# Exploring a minibinder's interface with a GrpB domain protein

The target is a GrpB domain protein from leotiomyceta.

Target sequence: MTCSIQDVLKHYEYDPSIVQRVGKRTFEKLPLQIEPPDPAWPQQFQTLKSIIQEALGHKALSISHVGSTAVPNLPAKAIIDIDLTVPDPTAEATYIPALESKGFQFLTREPTWYEHRFFNTNNPYYCNLHVFAHGTAELVRHQIMKEWLTTHEDDRELYARTKMEAMEKSNLLGETVMQYNFRKQQVIREILERAFRAQGFLKENKN

Starting minibinder: QKNLSDEEAEVLMEIFKARYKRLKEEGASSEVKSALLKSAKSVFNEDQFKQFLVELPKDNGDDDDDFFSAFFPFLSIF

Predicted structure:
């Protein structure tokens, strides 16, 4: 692991002040709806991965299926979340035009947060694409959560209930996806704490 | 400041919300609006700042969902 354990453990607070908006989504967004687990999601990821590999060749250092659609048997929004690593995210000319040529829309840049770049597309499937450098702590956090939910049925079922309850409340109240996501935050933190303890990253609690 | 009383936080929340609304109505640049958000973040604790964000007026045609997905992707991804 090329990042510190402390960086992996750090809960990042929502900070809109560090985000540079560089584009706009032009396709219709999905309504807030948690779908039953769809066995097609892994193949949708493979199709998107092939498109990214065609666009970038050797500059696509890793392409990972992350998020709830990457966890077997987990209800989720039907959006394929992908972590992509490139040699240098700041060298935008080396990868952004190529991704745009495949229908990814470049929306935001976060230079002070892991040099993160964010794209989305709905063609051929709805996808959120996150670009980072190798060794970024957020990549590790995504993998830890994915692996934990894949192997821990109790927390997977807890999280499924949490998402469906949050969706129902947010839709009843006419809330945004941001408000929906805030309803899930505490459960996500609790699940992550269990996963971090299982990795040995946290001291055991004593009564 | 992260130790505001509930009353102080409510007053400051109304001040920041009113200023954000004015900036939006005046067509202020993203950079000016972001500076206001940075000031609000420096004043409020986590729960207060989340409440402030919830209460902001939404930009027409704005991609708040995409914006949130971009820099707090963990909550959006999972």
């Amino acid at each position: 692991m090329t990042c510190s354990i402390q960086d992996v453990l750090k809960h990042y607070e929502y900070d809109p002040s560090i985000v540079q908006r560089v584009g706009k989504r032009t396709f219709e967004k999905l309504p807030l709806q948690i779908e039953p687990p769809d066995p097609a999601w892994p193949q949708q990821f493979q199709t998107l991965k092939s498109i990214i590999q065609e666009a970038l060749g050797h500059k696509a250092l890793s392409i990972s299926h992350v998020g709830s659609t990457a966890v077997p048997n987990l209800p989720a929004k039907a959006i394929i979340d992908i972590d992509l690593t490139v040699p240098d995210p700041t060298a935008e000319a080396t990868y952004i035009p190529a991704l745009e040529s495949k229908g990814f829309q470049f929306l935001t840049r976060e230079p002070t947060w892991y040099e993160h770049r964010f794209f989305n597309t709905n063609n051929p499937y709805y996808c959120n694409l996150h670009v980072f450098a190798h060794g970024t702590a957020e990549l590790v956090r995504h993998q830890i959560m994915k692996e934990w939910l894949t192997t821990h049925e109790d927390d997977r079922e807890l999280y499924a209930r949490t998402k469906m309850e949050a969706m129902e409340k947010s839709n009843l109240l006419g809330e945004t996806v941001m408000q929906y996501n805030f309803r899930k935050q505490q459960v996500i933190r609790e699940i992550l704490e269990r996963a971090f303890r299982a990795q040995g990253f946290l001291k055991e609690n004593k009564n | 400041q992260k130790n505001l009383s509930d009353e102080e936080a409510e007053v400051l929340m109304e001040i920041f919300k009113a200023r954000y609304k004015r900036l939006k109505e005046e067509g202020a640049s993203s950079e000016v609006k972001s500076a206001l958000l940075k000031s609000a973040k420096s004043v409020f604790n986590e729960d207060q700042f989340k409440q402030f964000l919830v209460e902001l007026p939404k930009d027409n045609g704005d991609d708040d969902d995409d914006f949130f997905s971009a820099f707090f992707p963990f909550l959006s991804i999972f």

All structures and binding effects described here are predictions from computer models of the interface, not measurements.

## The second and fourth helices

The first mutant, K38N, is expected to be a weaker binder than the starting design. The binder's Lys38 rests against Ser17 in a target loop. With the shorter, uncharged asparagine, the model cannot place the binder reliably, so the cause is unclear. The starting sequence remains the working design.

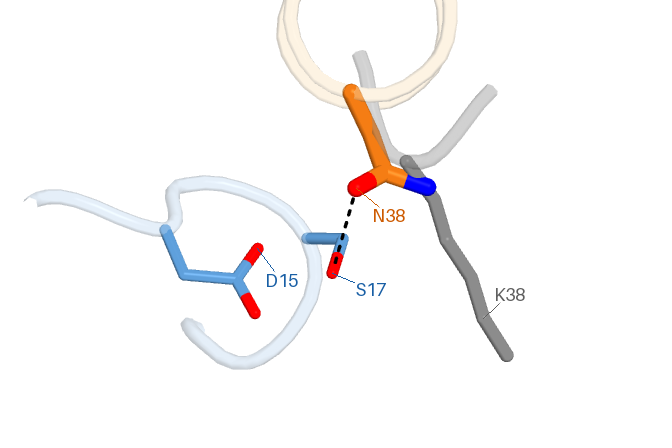
K38N near the target's Asp15 and Ser17, with the old side chain in gray, the new one in orange and target residues in blue. Dashes in these pictures mark polar contacts in a single prediction; the text counts only contacts that most of the models share.

A70I leaves predicted affinity essentially unchanged. The binder's Ala70 sits against the target's Thr108 and Phe118, and its backbone hydrogen-bonds to His116. The bulkier isoleucine keeps only Phe118, while contacts shift elsewhere. Those changes may offset each other, and alanine stays.

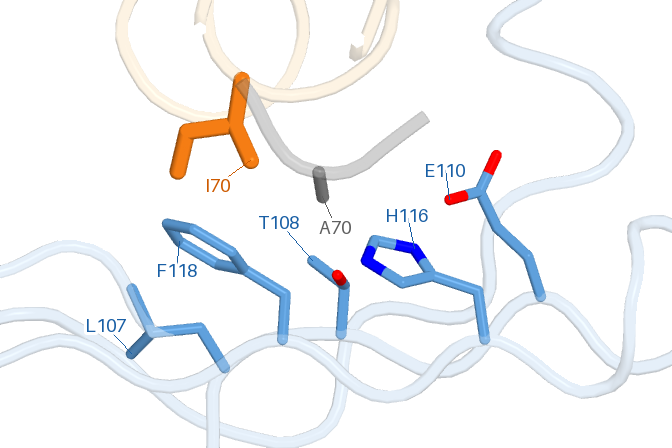
A70I with the target's Thr108, His116 and Phe118.

The calculation is also indifferent to D65E. The binder's Asp65 forms a salt bridge with the target's Lys29 and touches Val177. Glutamate, one carbon longer, keeps Val177 but loses the bridge, which suggests that this pairing contributes little here. The substitution is not kept.

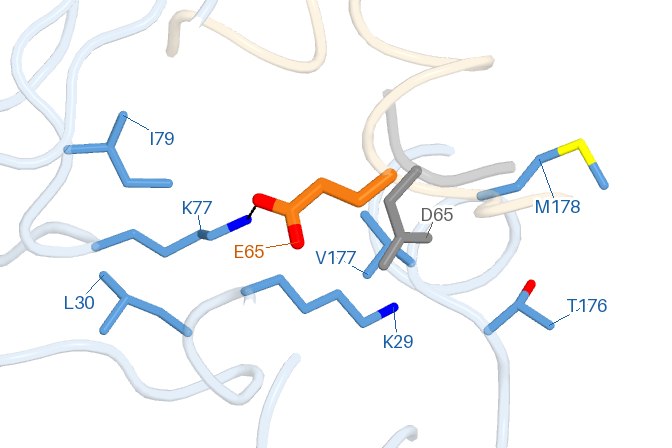
D65E beside the target's Lys29 and Val177.

## The fifth helix

I77Y is expected neither to help nor to hurt. The binder's Ile77 lies among the target's Val66, Gly67, Asp81, His130 and His142, with a backbone hydrogen bond to Ser68. Tyrosine preserves all this and adds hydrogen bonds to Asp83 and His130. Those may only repay the cost of taking polar groups out of water, and the working design keeps isoleucine.

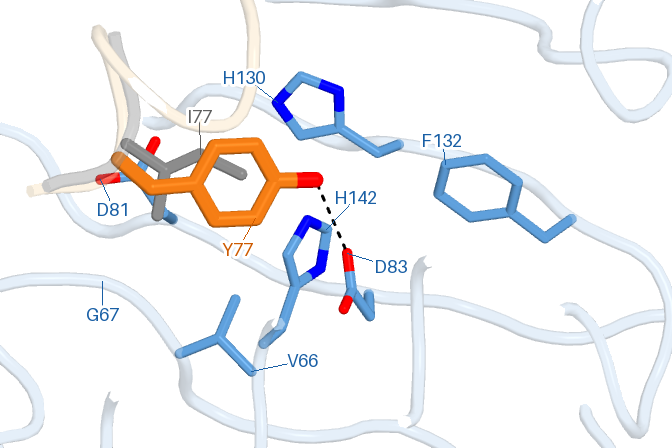
I77Y among the target's Asp81, Asp83, His130 and His142.

Predicted affinity holds about level with L75N too. The binder's Leu75 lies along a target helix, touching Asn181, Gln185 and Ile188. Asparagine gives up Gln185 but hydrogen-bonds to the backbone of Asn181. This partly polar surface seems to accept either residue, and leucine is retained.

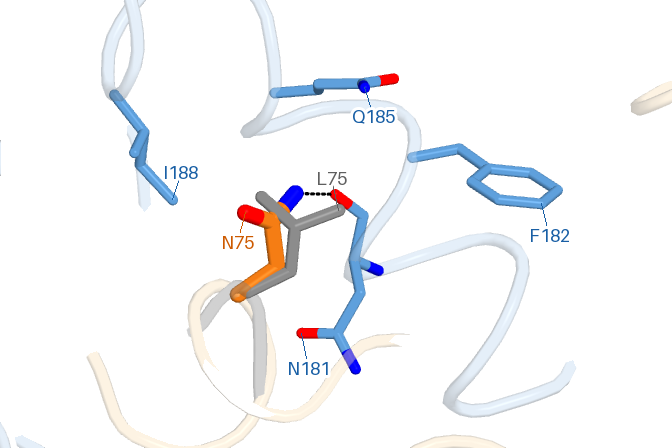
L75N against the target's Asn181, Gln185 and Ile188.

## The fourth helix and the target's sheet

S69R is strongly favored by the calculation. The binder's Ser69 touches Phe118 on a target strand. Arginine keeps that contact and, with its long reach, hydrogen-bonds to the target's Thr108.

The binder's second helix also finds a different grip. Its Leu37, Lys38 and Lys41 lose contacts with the target's Asp15–Ser17 stretch, while its Ser30 and Glu31 gain hydrogen bonds to the backbone of the target's Val19. The benefit may come from this rearrangement as well as from the arginine's own contacts. This mutant becomes the working design.

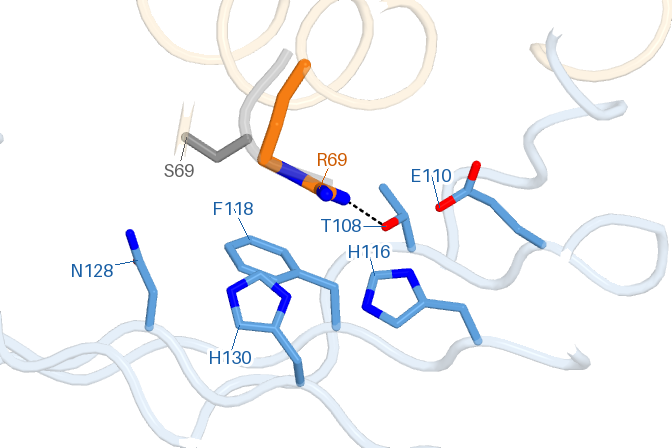
S69R near the target's Thr108 and Phe118.

With F67H, predicted affinity is lower. The binder's Phe67 touches the target's Val19. Histidine keeps that contact, reaches Thr108 and hydrogen-bonds to Arg21, but the binder's Ser30 loses its bonds to the target's Val19 and Arg21 backbone. The local gains may not cover that loss, and phenylalanine stays.

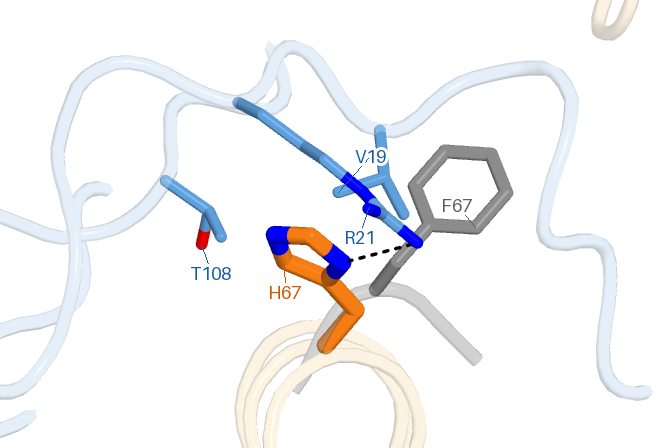
F67H with the target's Val19, Arg21 and Thr108.

## Charged residues on the third and fourth helices

K50R is expected to hurt. Like the binder's Lys50, arginine lies against the target's Phe182 and hydrogen-bonds to Gln185, so the local contacts do not explain the result. Farther away, the backbone of the binder's Asp63 loses a hydrogen bond to the target's Arg21. The substitution is dropped.

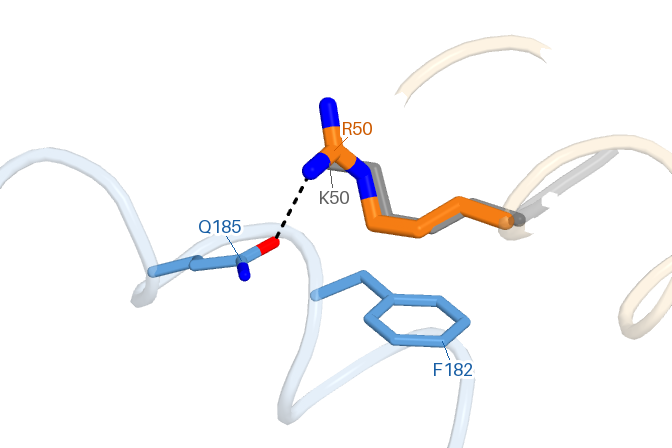
K50R beside the target's Phe182 and Gln185.

D63E makes no appreciable difference to predicted binding. The backbone hydrogen bond from the binder's Asp63 to the target's Arg21 gives way to side-chain packing and a salt bridge with the same arginine. It looks like an even trade, and the working design is unchanged.

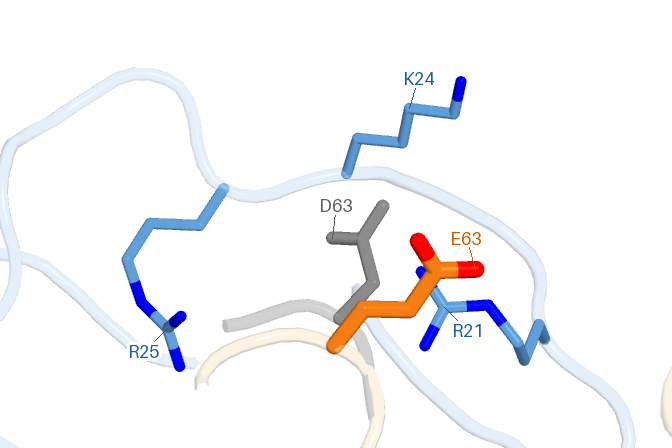
D63E near the target's Arg21 and Arg25.

The E46Q mutant is expected to be a much weaker binder. The binder's Glu46 hydrogen-bonds to the target's Gln185 and forms a salt bridge with Arg189. Glutamine has nearly the same shape but no charge, so the bridge is probably important. That reading is tentative, because the mutant yields no dependable binding arrangement to inspect. Glutamate stays.

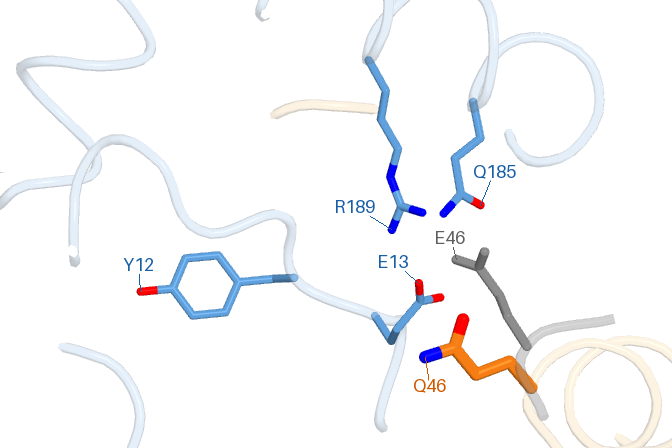
E46Q facing the target's Gln185 and Arg189.

## Around the target's Thr176–Ile188 stretch

L75W is heavily disfavored by the calculation. Tryptophan touches the same target residues as the binder's Leu75, namely Asn181, Gln185 and Ile188, and adds a backbone hydrogen bond to Lys184. However, the binder's Ser30 again loses its hold on the target's Val19 and Arg21. Since asparagine is tolerated in the earlier background, bulk is a plausible culprit: the large ring may shift how the binder sits. Leucine is kept.

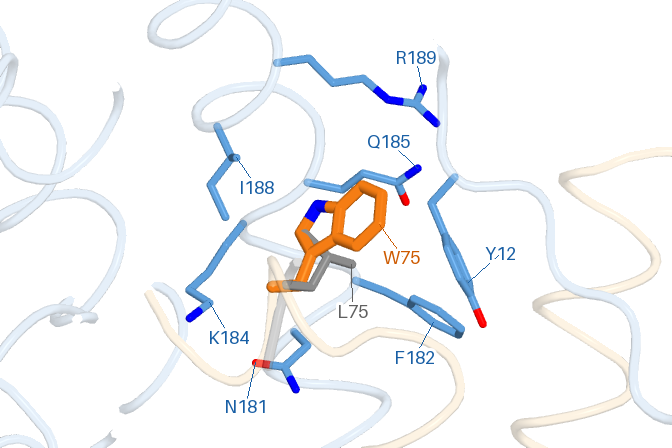
L75W among the target's Asn181, Lys184, Gln185 and Ile188.

D64E is expected to help a great deal. In the working design, the binder's Asp64 only grazes the target's Arg21. Glutamate instead hydrogen-bonds to Thr176 and lies against both it and Met178, so the extra carbon seems to bring a new patch within reach.

Elsewhere, the binder's Asp66 gains a salt bridge with the target's Arg21, and its Lys38 gains one with Asp15, although some packing on the target's Val19 is lost. D64E joins S69R in the working design.

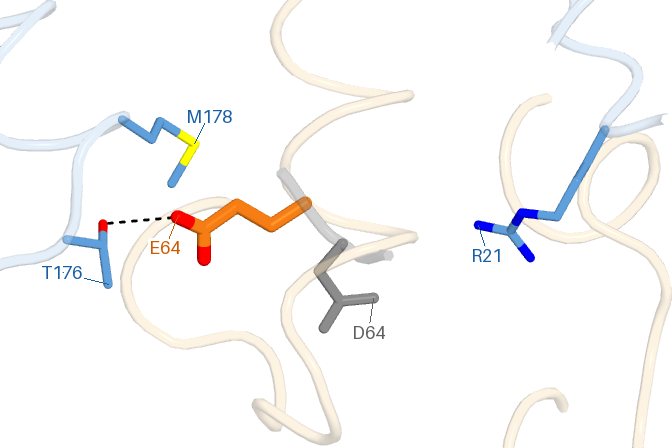
D64E with the target's Arg21, Thr176 and Met178.

## The binder's C-terminus

Predicted affinity is higher with F78W. The binder's Phe78 nestles among the target's Gly67, Met145, Lys146 and Leu149, while its backbone hydrogen-bonds to Tyr159 and Lys184. Tryptophan keeps these interactions and extends to Ser68 and Val71, probably filling the pocket more completely. The binder's Lys38 loses its salt bridge to the target's Asp15, but the balance is favorable and F78W is carried forward.

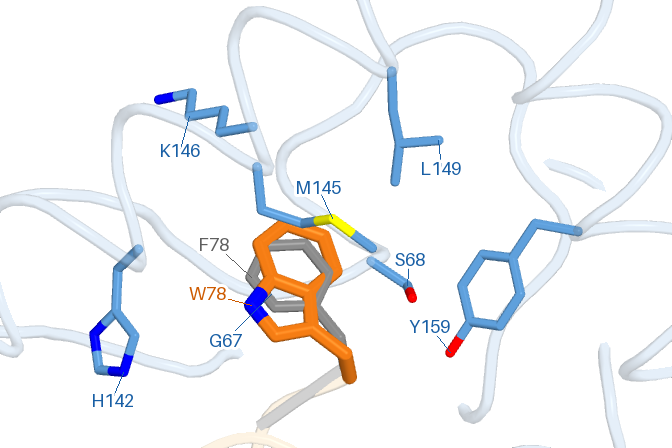
F78W among the target's Gly67, Ser68, Met145, Lys146 and Leu149.

## Along the target's N-terminal loop

D65E, now made on the updated working design, again has little effect on predicted affinity. This time glutamate preserves the salt bridge between the binder's Asp65 and the target's Lys29, and also packs against that lysine. Either acidic residue appears to serve, so aspartate stays.

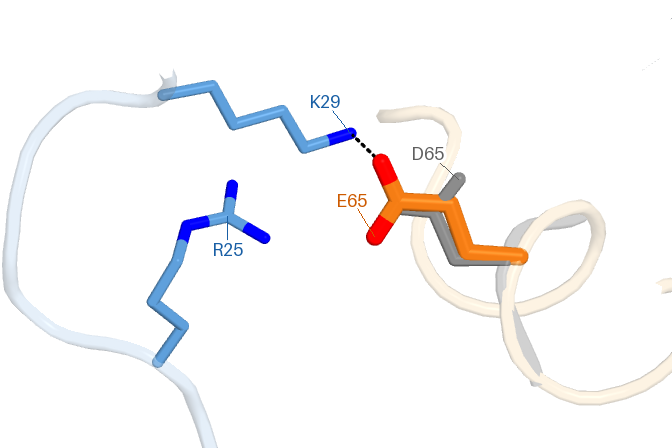
D65E near the target's Arg25 and Lys29.

In this background, A70I is disfavored by the calculation. The binder's Ala70 now makes only glancing contact with the target's Ser17, Val19 and Glu110. Isoleucine presses against Val19 and Glu110 and gains a backbone hydrogen bond to Tyr14, so lost contacts are not the explanation. A branched side chain may be harder to fit in these surroundings than in the starting design, where it is neutral. Alanine is retained.

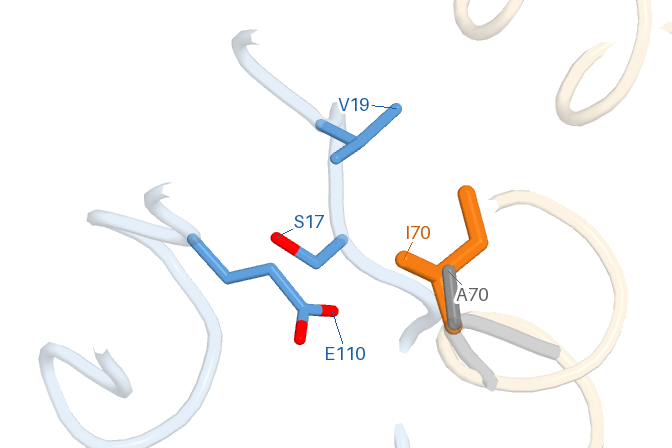
A70I with the target's Ser17, Val19 and Glu110.

S30E is expected to weaken binding. The binder's Ser30 hydrogen-bonds to the backbone of the target's Val19 and Arg21. Glutamate trades those bonds for a salt bridge with Arg21, and the binder's neighboring Glu31 loses its own hold on the target's Ile18 and Val19. A small hydroxyl seems better suited to this close approach than a long, charged side chain, and serine stays.

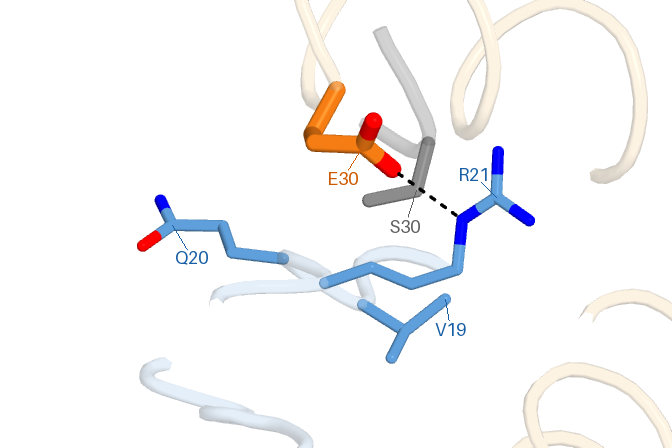
S30E beside the target's Val19, Gln20 and Arg21.

## The resulting design

The best design combines D64E, S69R and F78W. It is expected to be a much stronger binder than the starting sequence, and its interface is modelled with confidence.

Final sequence: QKNLSDEEAEVLMEIFKARYKRLKEEGASSEVKSALLKSAKSVFNEDQFKQFLVELPKDNGDDEDDFFRAFFPFLSIW

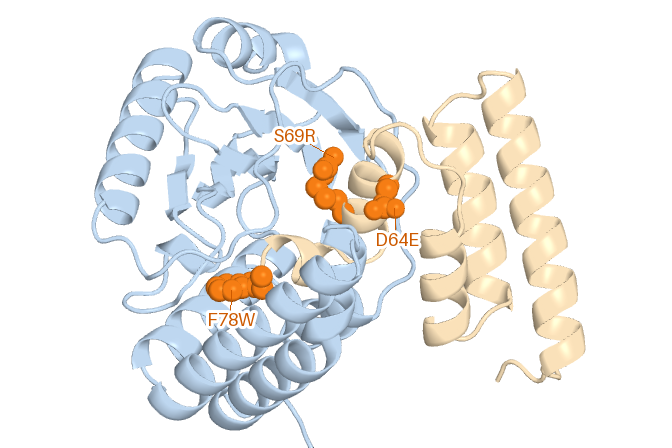
The whole final complex, with the target in pale blue, the binder in pale orange and the side chains that differ from the start as orange spheres.

## What this target wants

The predictions favor a hydrophobic C-terminal anchor. The binder's Trp78 fills the pocket around the target's Val71, Met145 and Leu149, where the larger ring is preferred over phenylalanine. The binder's Phe74, never varied, packs nearby against the target's Met145, Ile188 and Leu192. Position 77 accepts isoleucine or tyrosine, and position 75 accepts leucine or asparagine.

Around that anchor, the calculation favors specific polar side chains on the binder. Glu46 pairs with the target's Arg189, Lys50 meets Phe182 and Gln185, and Glu64 reaches Thr176 and Met178. The binder's Arg69 lies against the target's Phe118, though its hydrogen bond to Thr108 is absent from the final model. The binder's small Ser30 holds the target backbone at Val19 and Arg21, while positions 63 and 65 take either acidic residue.

The predictions argue most strongly against glutamine at binder position 46 and tryptophan at 75. They also disfavor glutamate at 30, histidine at 67, arginine at 50, asparagine at 38 in the starting design and isoleucine at 70 in the final one. Several of these make new local contacts and still lower predicted affinity, so a substitution is best judged by its effect on the whole interface.